The target is a thermonuclease family protein from Alphaproteobacteria, and the binder is a nanobody; residues are numbered sequentially along each chain.

Target sequence: MILRLTVLLILTSNASLANDRVTVIDGDTIKYGTTRIRLKEIDAPELGQECKNKTTGFTFDCGEKSKKTLLQLMQSRSIRCKYDARDDKYGRKLGTCFAGELNLNAAMISKGWAVTPDGYPSQYRLLEYGAKEAGRGIWETIFIHPREWRKFKK

Starting nanobody sequence, the first lead: QVQLVESGGGLVQAGGSLRLSCTASGYTFSIDDMAWYRQAPGKERELVAAIFKGGSTVYADSVKGRFTISRDNTKNTVSLQMDSLKPEDTAVYYCNAAADISDLGYVAQFWGQGTQVTVSS

Structure prediction before any mutation:
Amino acid sequence: MILRLTVLLILTSNASLANDRVTVIDGDTIKYGTTRIRLKEIDAPELGQECKNKTTGFTFDCGEKSKKTLLQLMQSRSIRCKYDARDDKYGRKLGTCFAGELNLNAAMISKGWAVTPDGYPSQYRLLEYGAKEAGRGIWETIFIHPREWRKFKK
Amino acid sequence: QVQLVESGGGLVQAGGSLRLSCTASGYTFSIDDMAWYRQAPGKERELVAAIFKGGSTVYADSVKGRFTISRDNTKNTVSLQMDSLKPEDTAVYYCNAAADISDLGYVAQFWGQGTQVTVSS
């Protein structure tokens, strides 16, 4: 009677919690435990944002593709983030996150599944231009900049 | 360890010219793209020019027609020819190199130490 529920819940709960500590929300936002982290200096397509492939004309949810790319880059590696001192206006930590040695912010830009914020200098600009030149990710599509897409969702 | 070494900075009068050079060494993978950035006192570091693996180039609007980026892939050297220099071009110039090897768990982005360019009136 004493060992029944607590032991089973501990075993299942601990296994589930250990496996779900990091959640990818979208292509530029993750959740680590209860903390929401915005990947600083990148802007990914929103979930539900559509892109049109320039070659095939096929329209697809490029926000979902961006999210899946971030998930694939993380694999089973340990995740760590370096945070700015200030949260954004939504209470998210602004950070640069790593899967092992892989800078995820940089990798999302280099793969073409995020862009640098419009109108600002960026350390990732060469990676962005490289992705654009190579036609990677959203750079092979007709797309609206995520900042402009958010305005349309008024 | 990858090292980027800049050279060719210095003091020059407005209207003059300088040629910056940067050599990458100490790596075992191909460098895809190379660039020059600059940072003036009190400003953020900004892209000046980039040259891609295939030889195409991009320039900041403020330097178009005056600056020319080039690379020698056999020596992994990028150069920036700076002509018709203005006092506004005064900055520390940084070499930057990039390679996406994220399938191997790494995005290679390296910075040089910087070289000072000063353009006097």

Structures and outcomes alike are computed, the effects being judged at the binding interface of predicted models rather than measured in an experiment.

The first mutant combines F to W at position 52, N to D at position 96 and D to L at position 100. In the current lead, F52 in CDR2 packs against the target's Y129, G130 and E133. In CDR3, N96 lies against the target's L126, while D100 contacts and hydrogen-bonds S110. Together the replacements may render the binder less potent at binding the target than the current lead, which is therefore retained. The mutant's model is too uncertain to show new contacts. One plausible factor is that leucine at position 100 cannot replace aspartate's hydrogen bond, but the three effects cannot be separated.

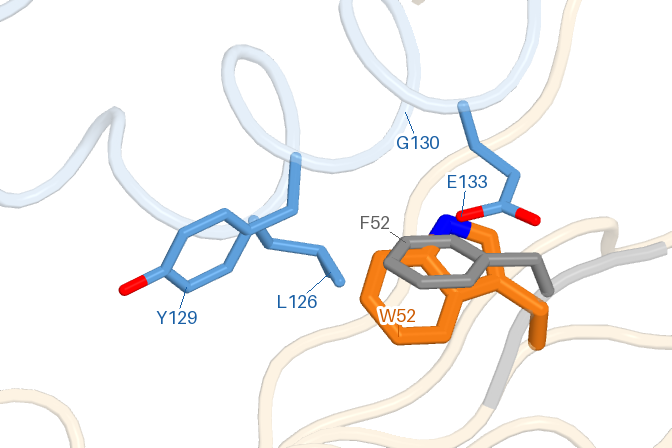
Close-up of F to W at position 52, with the old side chain in gray, the new one in orange and the target's L126, Y129, G130 and E133 in blue. Each close-up shows one of several predicted models, with close polar atoms joined by dashes; the text follows the consensus of the predictions, so the two can differ.

The next mutant carries D to S at position 33, A to I at position 35 and F to W at position 52. D33 and A35, both in CDR1, rest against the target's L126, and F52 makes the CDR2 contacts already described. This combination is predicted to weaken binding by a large margin, and the current lead stays in place. No reliable placement of the new side chains emerges. Isoleucine is much larger than alanine and may crowd the surface near L126, although the fault could lie with any of the three.

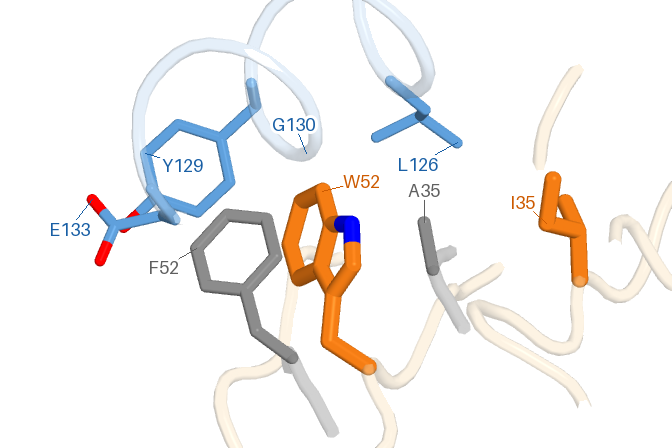
Close-up of F to W at position 52 and A to I at position 35, with the target's L126, Y129, G130 and E133.

A single replacement follows, A to I at position 98. A98 belongs to CDR3 and packs against the target's L126 and L127. The replacement is likely detrimental to binding the target, relative to the current lead, which is kept. The new contacts cannot be read with confidence. Since isoleucine is as nonpolar as alanine, its added bulk is the likelier difficulty.

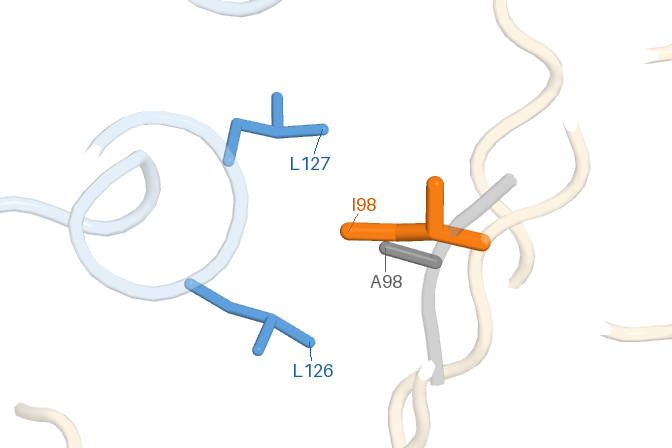
Close-up of A to I at position 98, with the target's L126 and L127.

The following mutant pairs D to I at position 33 with F to M at position 52. The old residues are D33, which lies against the target's L126, and F52, which covers Y129, G130 and E133. Computed scoring of the pair against the target places it below the current lead, so neither replacement is adopted. The model again leaves the new contacts unresolved. Methionine lacks the aromatic ring that phenylalanine offers Y129, which may contribute, but the change at position 33 is not isolated from it.

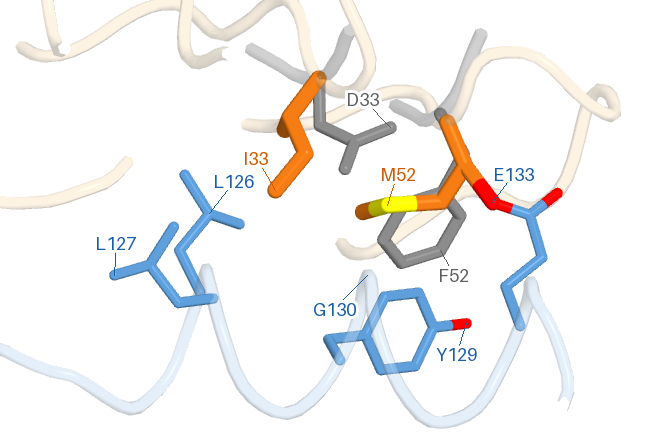
Close-up of F to M at position 52 and D to I at position 33, with the target's L126, L127, Y129, G130 and E133.

Next come F to Y at position 52 and V to A at position 107. F52 retains its contacts with the target's Y129, G130 and E133 in the current lead, and V107, in CDR3, packs against L102, A107 and L127. With both replacements, the binder appears in the predictions to bind the target less tightly, and the current lead is unchanged. No trustworthy contacts are available for the new residues. Alanine has less nonpolar surface to offer than valine, a possible reason that remains entangled with the change at position 52.

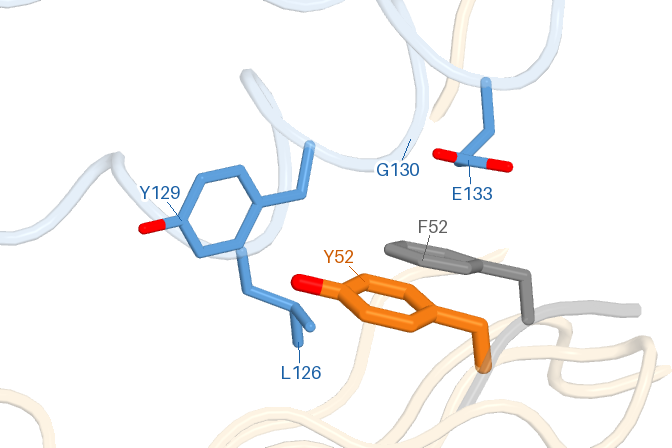
Close-up of F to Y at position 52, with the target's L126, Y129, G130 and E133.

The mutant after this has S to T at position 56. S56 sits in CDR2 and hydrogen-bonds the target's E133. In the threonine variant, the binder's predicted hold on the target is weaker, and serine is retained. The fate of the hydrogen bond is unclear because the modelled placement is unreliable. Threonine keeps the hydroxyl group, so the available contacts do not explain the loss.

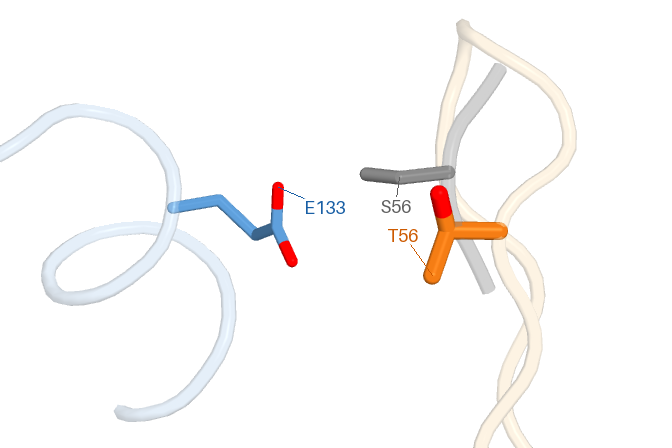
Close-up of S to T at position 56, with the target's E133.

Attention moves to CDR3 with G to S at position 105. G105 only skirts the target's R77, E101 and L102. The replacement may render the binder about as potent at binding the target as the current lead, which is not replaced. The binder settles in a shifted pose, with S105 near K111. Binder residue Y37 gains packing and a hydrogen bond to the backbone of Q123, while D100 loses its contacts with S110 and S102 its hydrogen bond to K111. These gains and losses may roughly offset one another.

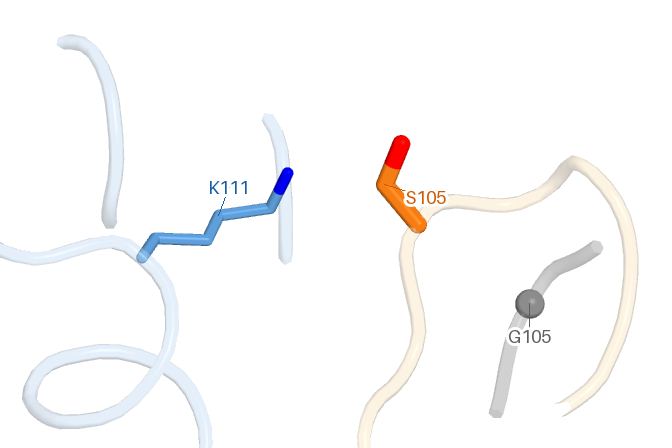
Close-up of G to S at position 105, with the old binder laid onto the new pose and the target's K111 shown.

In the next mutant, Q to L at position 109 alters another CDR3 residue. Q109 hydrogen-bonds the backbone of the target's Q123 and packs against L127. The replacement is predicted to improve binding, and L109 enters the current lead. Leucine gives up the hydrogen bond but keeps the packing on L127. The salt bridge to the target's K111 also passes from D103 to D100. A nonpolar side chain probably suits the leucine surface here better than glutamine does.

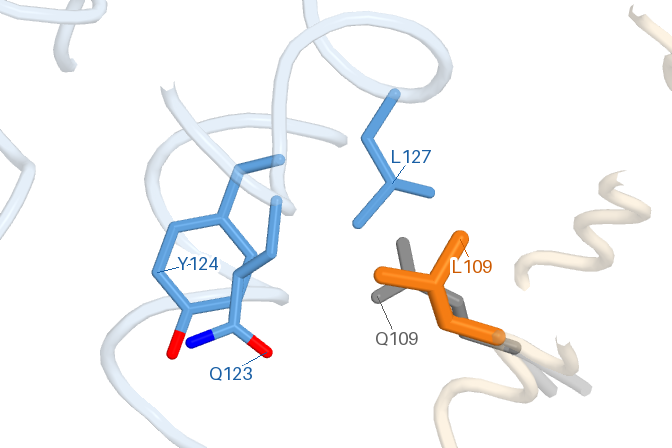
Close-up of Q to L at position 109, with the target's Q123, Y124 and L127.

Built on that lead, the following mutant has Y to F at position 106, in CDR3. Y106 makes only marginal contact with the target's E101 and L102. The replacement is likely detrimental to binding the target, relative to the current lead, and tyrosine stays. F106 occupies much the same marginal position, but the salt bridge between D100 and K111 disappears. Losing that attraction between opposite charges may account for the result, though the contacts do not show how removing a hydroxyl at position 106 would cause it.

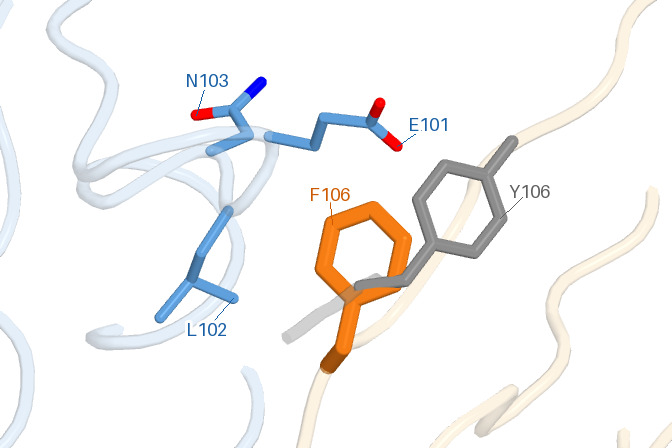
Close-up of Y to F at position 106, with the target's E101, L102 and N103.

V to Y at position 58 returns to CDR2. V58 makes no lasting contact with the target in the current lead, although it packed against Y129 in the starting design. Computed scoring of the replacement against the target places it above the current lead, so Y58 is carried forward. The new tyrosine packs on Y129, and W111 of the binder now packs on Q123. The larger aromatic side chain probably offers Y129 a broader surface.

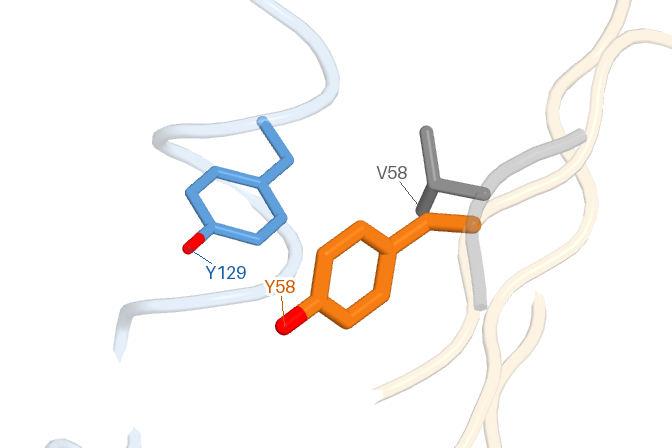
Close-up of V to Y at position 58, with the target's Y129.

Two replacements come together next, F to L at position 52 and V to P at position 107. F52 contacts the target's Y129, G130 and E133, while V107 packs on A106, A107 and L127. With both changes, the binder appears in the predictions to bind the target more tightly, and both join the current lead. L52 keeps Y129 and E133, and P107 packs on S110 and L127. Elsewhere, A50 reaches Y129 and Y58 hydrogen-bonds E133, whereas D100 loses its contacts with S110 and S102 its hydrogen bond to K111. The new contacts around Y129 and E133 may outweigh those losses, but neither replacement can be credited alone.

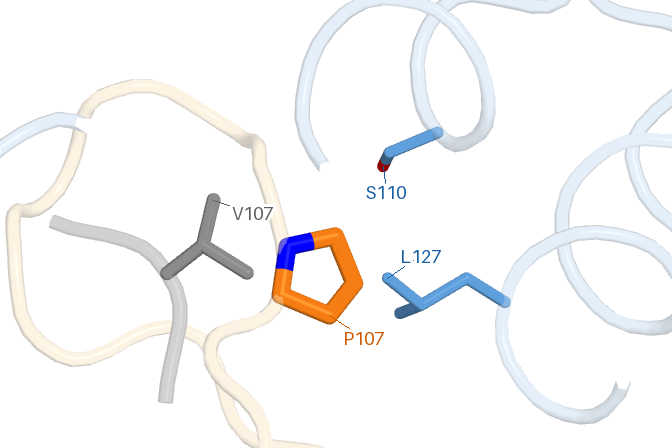
Close-up of V to P at position 107, with the old binder laid onto the new pose and the target's S110 and L127 shown.

The next mutant has S to R at position 56, where the serine hydrogen-bonds the target's E133. In the arginine variant, the binder's predicted hold on the target is essentially unchanged, and the current lead keeps S56. R56 packs on E133 and forms a salt bridge with it, but Y58 loses its hydrogen bond to the same residue. The favorable pairing of opposite charges may simply be offset by that loss.

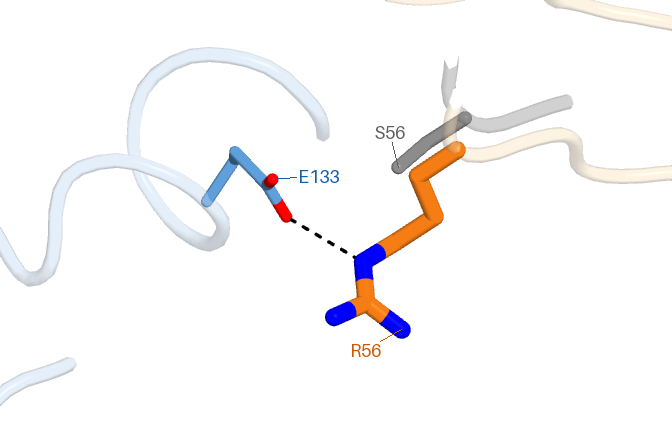
Close-up of S to R at position 56, with the target's E133.

Nearby in CDR2, G to S at position 54 is tested. G54 has no lasting contact with the target. This replacement may render the binder about equally potent at binding the target, and the current lead is again retained. S54 gains a hydrogen bond to E133 as Y58 loses its own. One polar contact seems to be exchanged for another, consistent with the small effect.

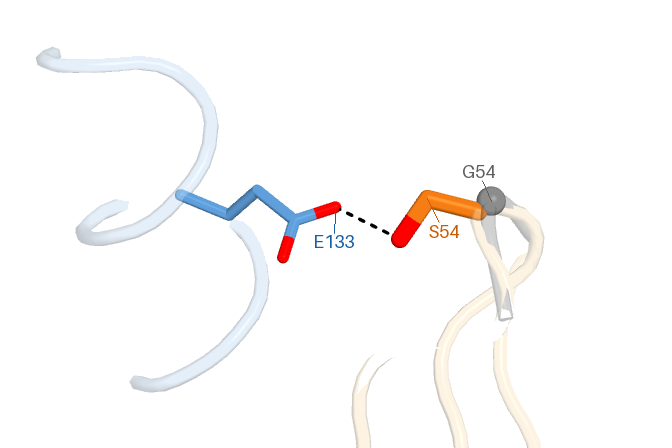
Close-up of G to S at position 54, with the target's E133.

A triple mutant then combines M to Y at position 34, N to D at position 96 and L to K at position 109. M34, in CDR1, and N96, in CDR3, lie at the edge of contact with the target's L126, while L109 packs on Y124 and L127. The combination is predicted to weaken binding, and none of it is carried forward. Y34 stays marginal, and D96 comes close to Q123 and L126. K109 hydrogen-bonds the backbone of Q123 and still packs on L127, but A98 no longer packs on L126. A charged lysine is probably less at home than leucine on this nonpolar surface, though the other changes may also contribute.

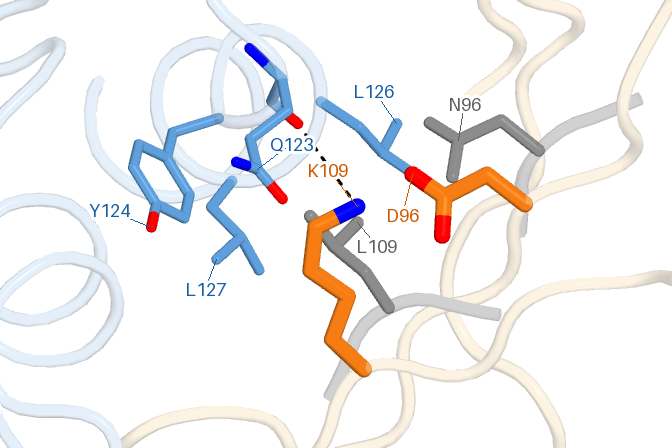
Close-up of L to K at position 109 and N to D at position 96, with the target's Q123, Y124, L126 and L127.

The next mutant joins S to R at position 56 with Y to F at position 106. S56 hydrogen-bonds the target's E133, and in the current lead Y106 packs on L73 and L102. The pair is likely close to neutral for binding the target, so the current lead stands. R56 forms a salt bridge with E133 and packs on it, while F106 extends its contacts to A107, S110 and K111. The backbone of P107 gains a hydrogen bond to S110, and L109 gains packing on L126. Against this, Y58 loses its hydrogen bond to E133 and P107 its packing on L127. The exchanges may balance, but the pair does not reveal either separate contribution.

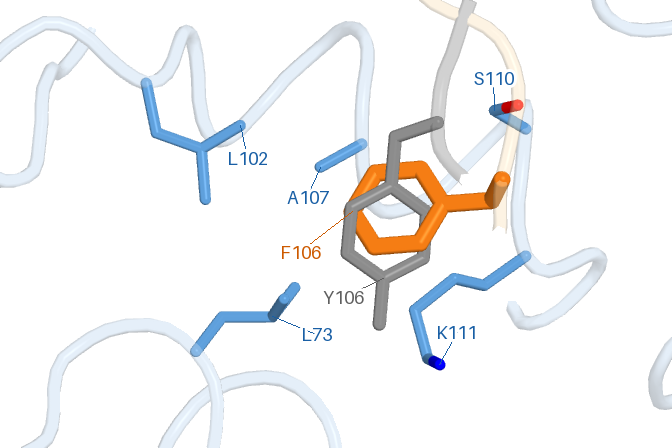
Close-up of Y to F at position 106, with the target's L73, L102, A107, S110 and K111.

D to G at position 103 removes a charged side chain from CDR3. D103 has no lasting contact with the target in the current lead. Computed scoring of the replacement against the target places it about level with the current lead, which remains in use. G103 makes no lasting contact either, so the small effect probably reflects a side chain that was contributing little.

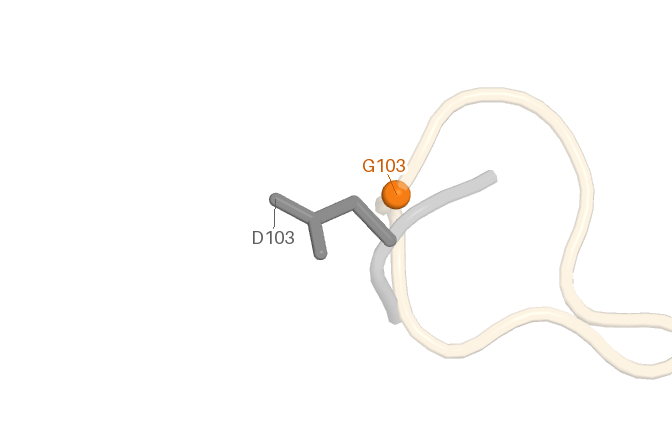
Close-up of D to G at position 103, where no target residue is close enough to be drawn.

Another triple mutant brings together Y to V at position 58, Y to F at position 106 and A to I at position 108. Y58 packs on the target's Y129 and hydrogen-bonds E133, Y106 packs on L73 and L102, and A108, in CDR3, has no lasting contact. With these replacements, the binder appears in the predictions to bind the target more tightly, and the mutant becomes the current lead. V58 keeps Y129 but loses E133. F106 adds A107 and K111 to its contacts, and I108 comes near L102 and L127. P107 gains a backbone hydrogen bond to S110 and packing on R136 but leaves L127, L109 gains L126, and A50 loses Y129. Greater nonpolar contact through CDR3 may explain the gain, without showing which replacement matters most.

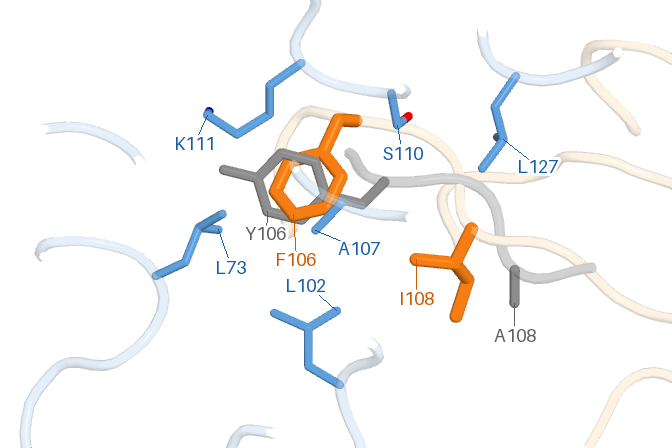
Close-up of Y to F at position 106 and A to I at position 108, with the target's L73, L102, A107, S110, K111 and L127.

This last mutant is the best design overall, and it is predicted to be far better than the starting nanobody.

Final nanobody sequence: QVQLVESGGGLVQAGGSLRLSCTASGYTFSIDDMAWYRQAPGKERELVAAILKGGSTVYADSVKGRFTISRDNTKNTVSLQMDSLKPEDTAVYYCNAAADISDLGFPILFWGQGTQVTVSS

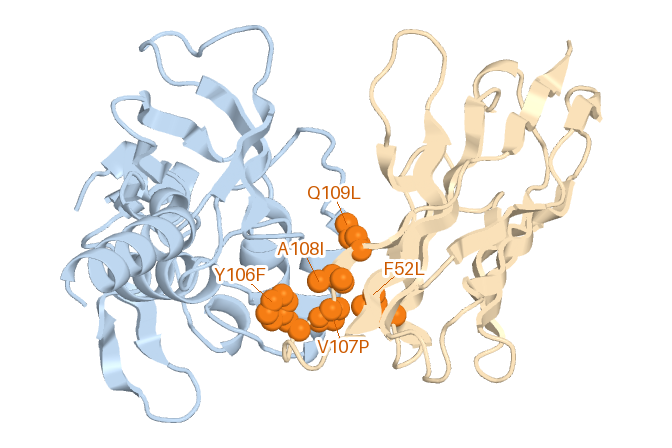
The whole final complex, with the target in pale blue, the binder in pale orange and the side chains that differ from the start as orange spheres.

The predictions favor a binder that covers the target's L126, L127 and Y129 with well-fitted, mostly nonpolar side chains. Position 109 gives the clearest lesson: leucine is favored over glutamine, and lysine appears only in a weaker combination. Position 98 favors small alanine over isoleucine. Position 52 needs a nonpolar side chain against Y129, and leucine serves in the best design, but it arrived with proline at position 107, so its own contribution is uncertain. Tryptophan, methionine and tyrosine at position 52 were likewise seen only in combinations, all of them weaker. At position 58, either tyrosine or valine can pack on Y129, and the preference seems to depend on the surrounding residues.

At the target's E133, serine at position 56 is a sound choice. Arginine adds a salt bridge without a predicted gain, and threonine is best avoided. Around L73, L102 and A107, phenylalanine at position 106 belongs to the best design, yet it was unfavorable alone in an earlier lead, so it should be judged together with its neighbors. Proline at position 107 and isoleucine at position 108 carry similar doubt, since neither was tested alone.

D33 and A35 lie against L126 in the final model, and their replacements were tried only in weaker combinations, which argues for caution there. Y37, E44, L47 and W111 also support the final interface but were never varied. Overall, the predictions advise against added bulk at position 98, against polar or charged side chains at position 109, and against assuming that an extra hydrogen bond or salt bridge will strengthen binding when it displaces another contact.